The target was 2-amino-4-hydroxy-6-hydroxymethyldihydropteridine diphosphokinase from Methylophilus.

Target sequence: MALALVALGSNLQQPKQQVSKAIQVLAETPGLHLLKASSLYATAPVGYDSQPDFINAVIQVSTEIPAQQLMQLLLSVEQTFGRERPFPNAPRILDLDLLDYAGLQMATALLTLPHPRMHERGFVILPLAEIVPDFVLPQGQTVVEWATEFPHDDVRKLDAQKLDH

Starting nanobody, numbered sequentially along the chain: QVQLQESGGGLVQAGGSLRLSCAASGSWFSNELMTWYRQAPGKQREWVATMLFWGLTLYASSVEGRFTLSRDNAKNTVYLQMNSLKPEDTAVYYCNLLADPNFYWGQGTQVTVSS

Folding the sequences together gives this model.
């Protein structure tokens, strides 16, 4: 069994609901065992005033599925959220990224581990600090130490809310 | 709504083979993820094998090399070919589908492998 960190993101079609559903789906997804899930975090879009907020979360799972096959599984889960209309290049409702897999270092066409820019992204750092504060980032600091030094004023932790019908 | 029905279970001697079938009925238009699980008495449900989008297959390490997934789209059926069966493969085998993005479950089929 290996420990893996997965990032989730959405800015389409009620993104809070999409990310919440995705965590539930991943908890029941074959070959994965959910260990921890962060709160949802909101980030205002940069450069496009009409885009909705990005909603992000991170989860920790245990699995026996190898890293490259796990990335393929995550891509297939994305497809189940799919597109309501199957147009070429239609935007995805859900983005799933593999951030870390048991400390493995690799680079393939499909996957670079650890994720090369996770330490630069407040919408990754804050959820990671919530669930795995002692995780060591690629540059050598723990995520909780880096979070105190990294500017992330544009990222807000969301409280659980009752969804309107 | 998708309904799933497993078949092909039974009693077999160790070293033998069985083929399980999972047939879908209803509005099944996609095979995004079709998964076999198994559950032995007193144990938690265990992942066995998954067919991903367009047919890529994943196997649990306990069955890799012995079990093979295949699909017949004309019959809306996924098969699990189980070879070199061992007593520890004894379980109820469940078919599961992830689509739209919801999970659908079959009723299960019993596989018993005698020593």

All structures and binding outcomes here were predicted by computation, not measured.

## Mutant 1

Leu33 to Trp in CDR1 and Thr50 to Ile in CDR2 gave a far poorer predicted binder than the starting design. Leu33 had rested against the target's helical Ser76, while Thr50 had only grazed its Pro30. The mutant could not be placed reliably on the target, perhaps because the bulky indole lacked room.

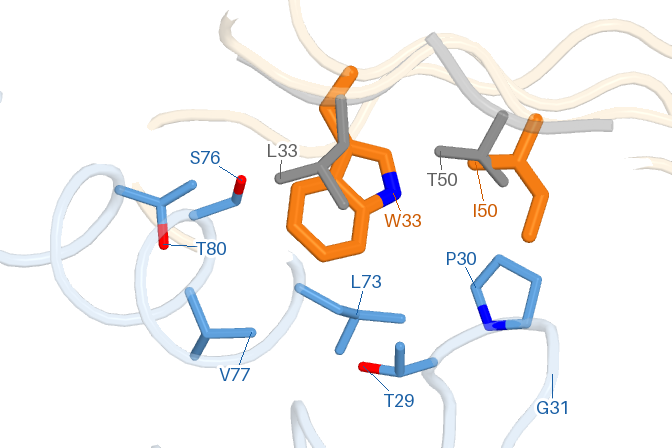
Leu33 to Trp and Thr50 to Ile near the target's Pro30 and Ser76, with old side chains gray, new ones orange and target residues blue. These views use one predicted model apiece and draw its polar contacts as dashes; the discussion ignores those that don't recur across predictions.

## Mutant 2

With Asp100 to Glu in CDR3, predicted affinity was much lower. Asp100 had merely brushed the target's Thr80, yet one extra methylene left the binding position uncertain. The contacts did not explain why.

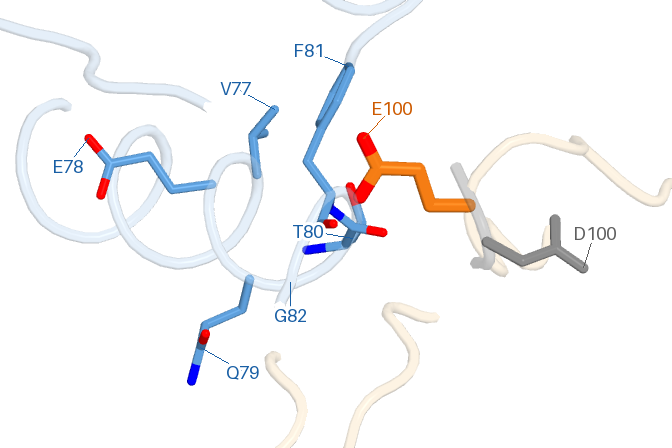
Asp100 to Glu, overlaid on the earlier pose, near the target's Thr80 and Phe81.

## Mutant 3

Trp54 to Asp in CDR2 made a better predicted binder, which became the best design so far. Neither residue touched the target consistently, so direct contacts could not account for the gain.

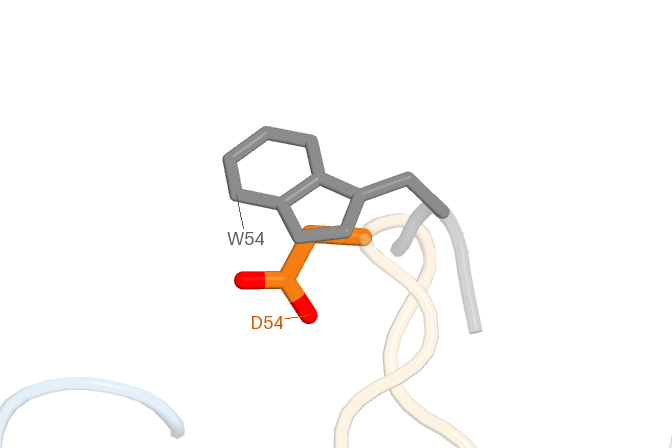
Trp54 to Asp, with no target residue close enough to draw.

## Mutant 4

Phe53 to His in CDR2, with Leu98 to Thr in CDR3, was expected to give a much weaker binder. Phe53 had lain against the target's Ser76 and Gln79, and Leu98 had bridged its helical Val25 and Thr80. No dependable complex emerged, possibly because both replacements gave up hydrophobic surface.

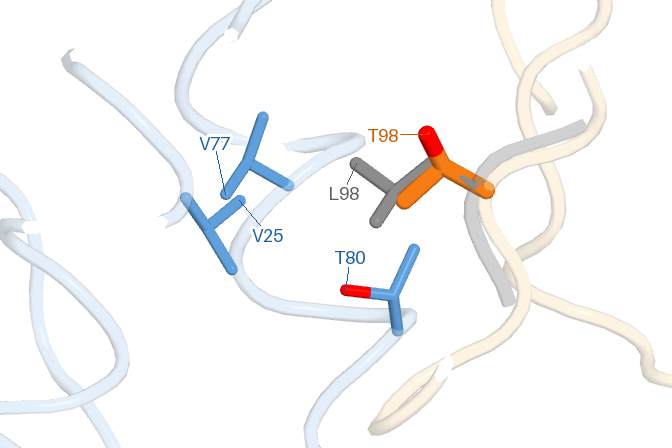
Leu98 to Thr, overlaid on the earlier pose, near the target's Val25, Val77 and Thr80.

## Mutant 5

Phe53 to Tyr, together with Pro101 to Leu and Phe103 to Arg in CDR3, lowered predicted affinity sharply. Pro101 had nestled against the target's Lys21, Thr80 and Phe81, and Phe103 against its Val25 and Glu28. Although arginine could in principle pair with glutamate, no convincing pose formed, and no one mutation could be blamed.

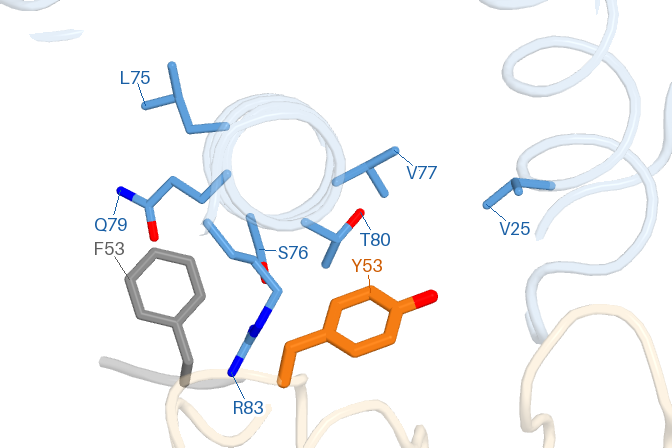
Phe53 to Tyr near the target's Ser76 and Gln79.

## Mutant 6

Leu33 to Lys, Phe53 to Arg and Ala99 to Phe produced a far poorer predicted binder with no well-defined pose. Two positive charges replaced hydrophobic groups beside the target's uncharged Ser76, where shedding water may have been costly. Ala99, in CDR3, had scarcely reached the target's Thr80.

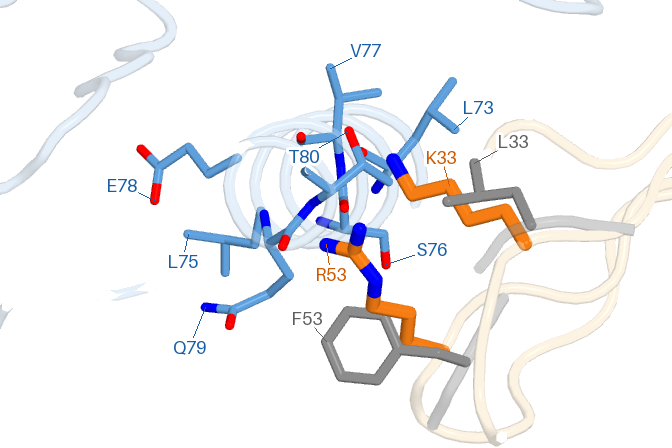
Leu33 to Lys and Phe53 to Arg, overlaid on the earlier pose, near the target's Ser76 and Gln79.

## Mutant 7

The combination of Leu33 to Phe, Leu98 to Phe and Ala99 to Ser was expected to bind much more weakly. Its placement was unresolved. Rigid rings may have fitted badly where the leucines had met the target's Ser76, Val25 and Thr80.

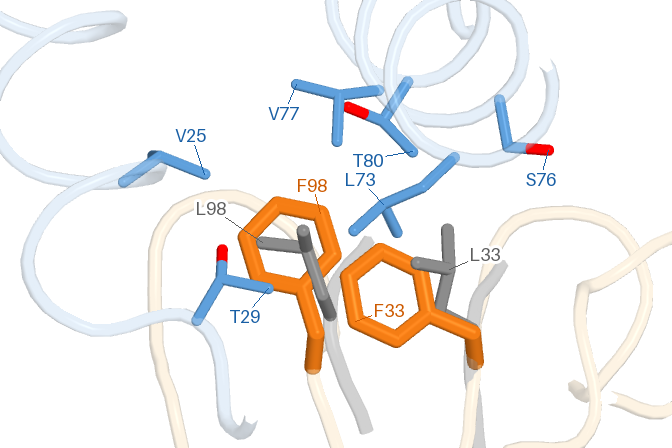
Leu33 to Phe and Leu98 to Phe near the target's Val25, Ser76 and Thr80.

## Mutant 8

Phe103 to Tyr alone made predicted affinity far lower. With just one added hydroxyl, the nanobody no longer docked reliably, suggesting little room for a longer side chain beside the target's Val25 and Glu28.

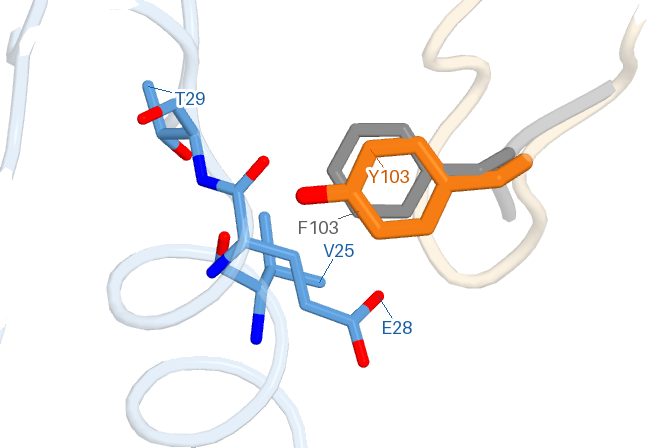
Phe103 to Tyr, overlaid on the earlier pose, near the target's Val25, Glu28 and Thr29.

## Mutant 9

Leu56 to Ile and Leu58 to Ile, both in CDR2, raised predicted affinity and were kept. The partners were unchanged: the target's Gln72 for position 56, and its Ile65 and Gln69 for position 58. Elsewhere, Phe103 gained contact with the target's Thr29. Beta-branched isoleucine favors extended backbones and may have steadied this stretch.

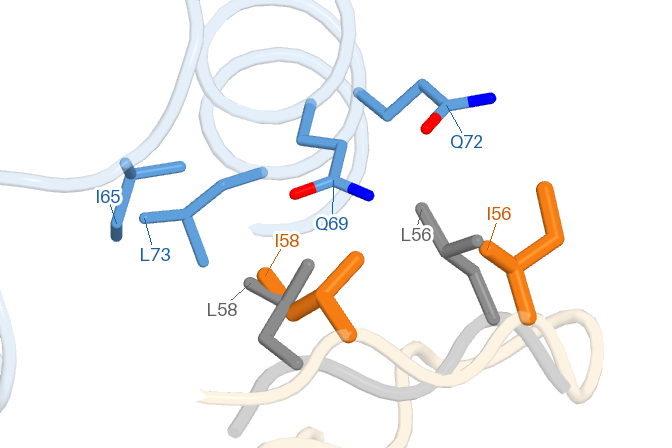
Leu56 to Ile and Leu58 to Ile near the target's Ile65, Gln69 and Gln72.

## Mutant 10

Asn31 to His in CDR1, with Pro101 to Trp, gave a poorer predicted binder than the best design so far, Mutant 9. Trp101 retained proline's contacts, reached the target's Gln18 and hydrogen-bonded to its Thr80 backbone. However, His31 only skimmed the target's Gln79, against which Asn31 had packed, and the nanobody's Asn102 lost its hydrogen bond to Lys21. These losses may have outweighed the gains.

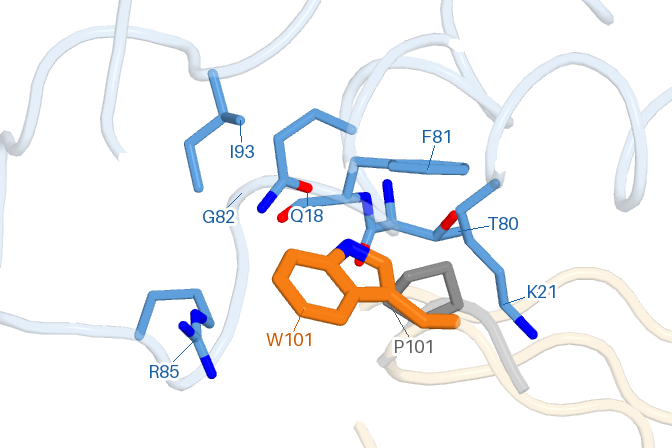
Pro101 to Trp near the target's Gln18, Lys21, Thr80 and Phe81.

## Mutant 11

After Leu33 to Ser, Leu52 to Val and Ile58 to Arg, the nanobody was expected to be a much weaker binder. Leu33 had covered the target's Ser76 and Val77, and Leu52, in CDR2, its Gln72, Leu73 and Ser76. Trimming both while placing a charge beside the target's Ile65 may explain why no credible pose remained.

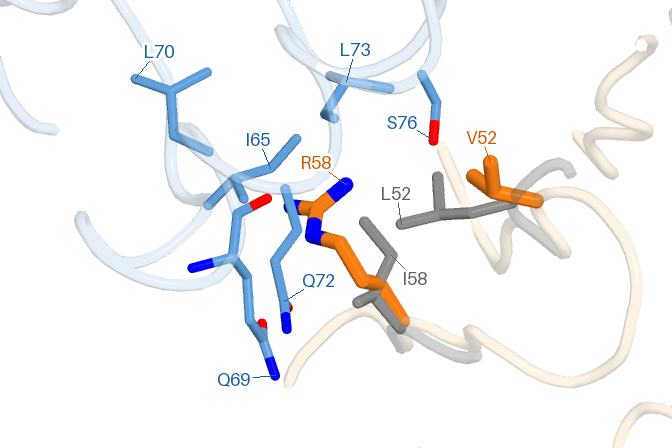
Ile58 to Arg and Leu52 to Val, overlaid on the earlier pose, near the target's Ile65, Gln69 and Leu73.

## Mutant 12

Asn31 to Gly, Leu33 to Phe and Phe53 to Ser resulted in far lower predicted affinity. Phe33 additionally reached the target's Pro30 and Leu73, and Ser53 replaced packing with hydrogen bonds to its Ser76 and Gln79. Meanwhile, Gly31 lost the target's Gln79, and Phe103 lost its contact with Thr29. Hydrogen bonds that compete with water may have been poor compensation for nonpolar packing.

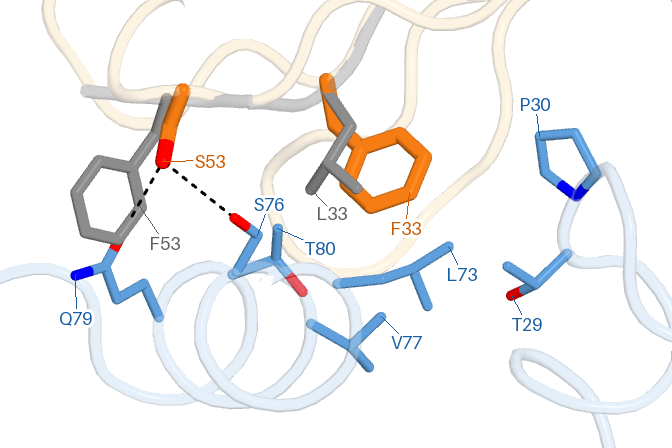
Leu33 to Phe and Phe53 to Ser near the target's Leu73, Ser76 and Gln79.

## Mutant 13

Leu52 to Thr, Phe53 to Ile and Pro101 to Ala yielded a better predicted binder, and all three were carried forward. Thr52 retained only the target's Gln72, and Leu33 slipped off Ser76, but Ile53 preserved the ring's packing and added a backbone hydrogen bond to Ser76.

Ala101 gave up the target's Lys21, stayed against Phe81 and formed a backbone-to-backbone hydrogen bond with Thr80, plausibly through the amide hydrogen that proline lacks. Nearby, the nanobody's Asp100 gained a salt bridge to Arg83, and its Leu98 reached Val77.

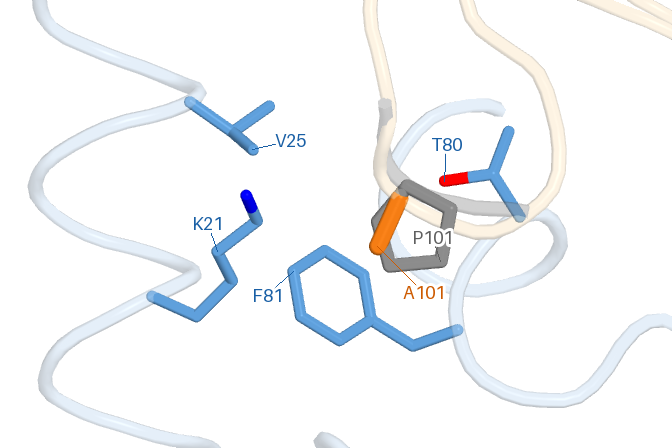
Pro101 to Ala near the target's Lys21, Thr80 and Phe81.

## Mutant 14

Glu32 to Leu in CDR1, Asp100 to Asn and Ala101 to Pro made a far poorer predicted binder than Mutant 13. Leu32 lost glutamate's faint contact with the target's Thr80. Neutral Asn100 exchanged the Arg83 salt bridge for contacts with Thr80 and Phe81, while Pro101 lost the backbone bond to Thr80. Framework hydrogen bonds to the target's Glu28 and Glu64 also vanished, suggesting a wider shift.

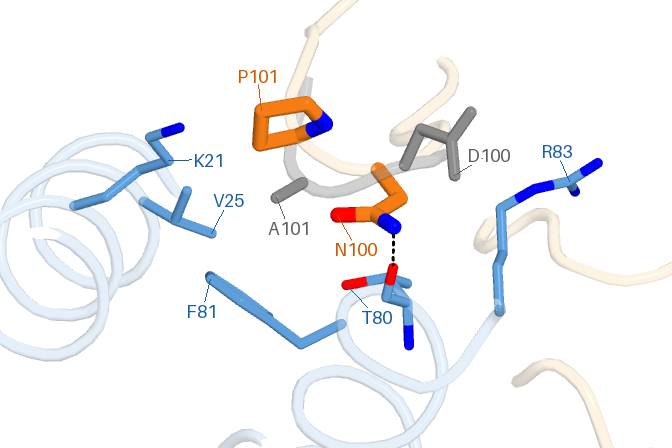
Asp100 to Asn and Ala101 to Pro near the target's Thr80, Phe81 and Arg83.

## Mutant 15

Leu33 to Ile with Phe103 to His was expected to be a stronger binder and was kept. Where leucine had hardly touched, Ile33 packed against the target's Leu73, Ser76, Val77 and Thr80. His103 maintained the ring's packing and added hydrogen bonds to the target's Thr29 and Val25 backbone, probably because imidazole is both compact and polar. The nanobody's Tyr37 and Asn96 also met Pro30, and its Trp105 met Glu28, although Ser61 lost a hydrogen bond to Glu64.

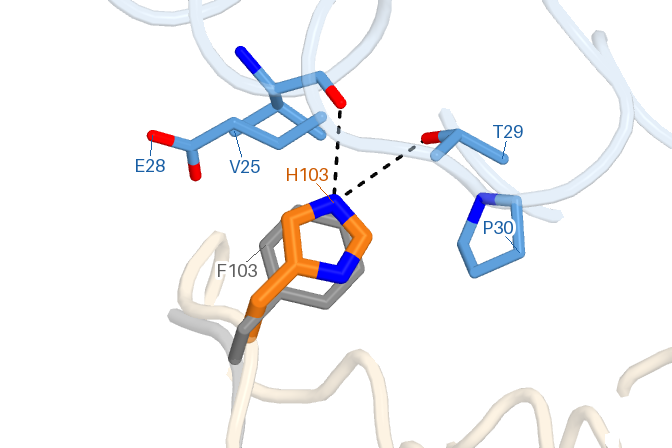
Phe103 to His near the target's Val25, Glu28 and Thr29.

## What the predictions favored

Mutant 15 was the best design overall, with far higher predicted affinity than the start.

Final sequence: QVQLQESGGGLVQAGGSLRLSCAASGSWFSNEIMTWYRQAPGKQREWVATMTIDGITIYASSVEGRFTLSRDNAKNTVYLQMNSLKPEDTAVYYCNLLADANHYWGQGTQVTVSS

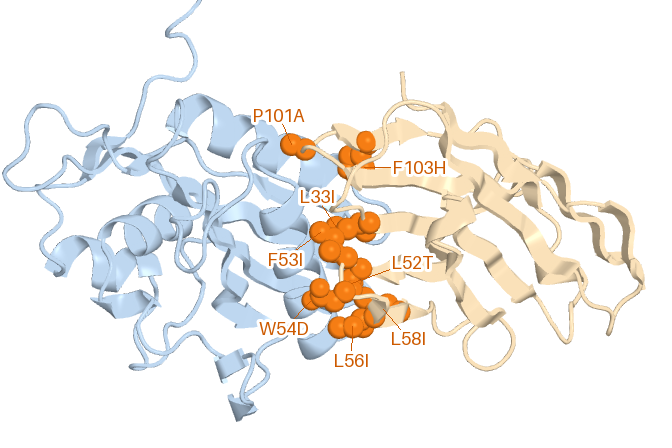
The final complex, with the target pale blue, the nanobody pale orange and side chains differing from the start as orange spheres.

The predictions favored branched aliphatic side chains along the target's helix from Gln69 to Thr80: isoleucine at nanobody positions 33, 53, 56 and 58, and Leu98 against Val25, Val77 and Thr80. In CDR3, they favored small Ala101 bonding to the Thr80 backbone, Asn102 bonding to Lys21 and a compact polar ring at 103. Framework Tyr37, Trp47 and Trp105 supplied aromatic packing around the target's Pro30.

The clearest changes to avoid were Asp100 to Glu and Phe103 to Tyr, each sharply lowering predicted affinity by itself. Aromatic or polar replacements at 33, 53 and 98 also fared poorly, though they were tested only alongside other mutations.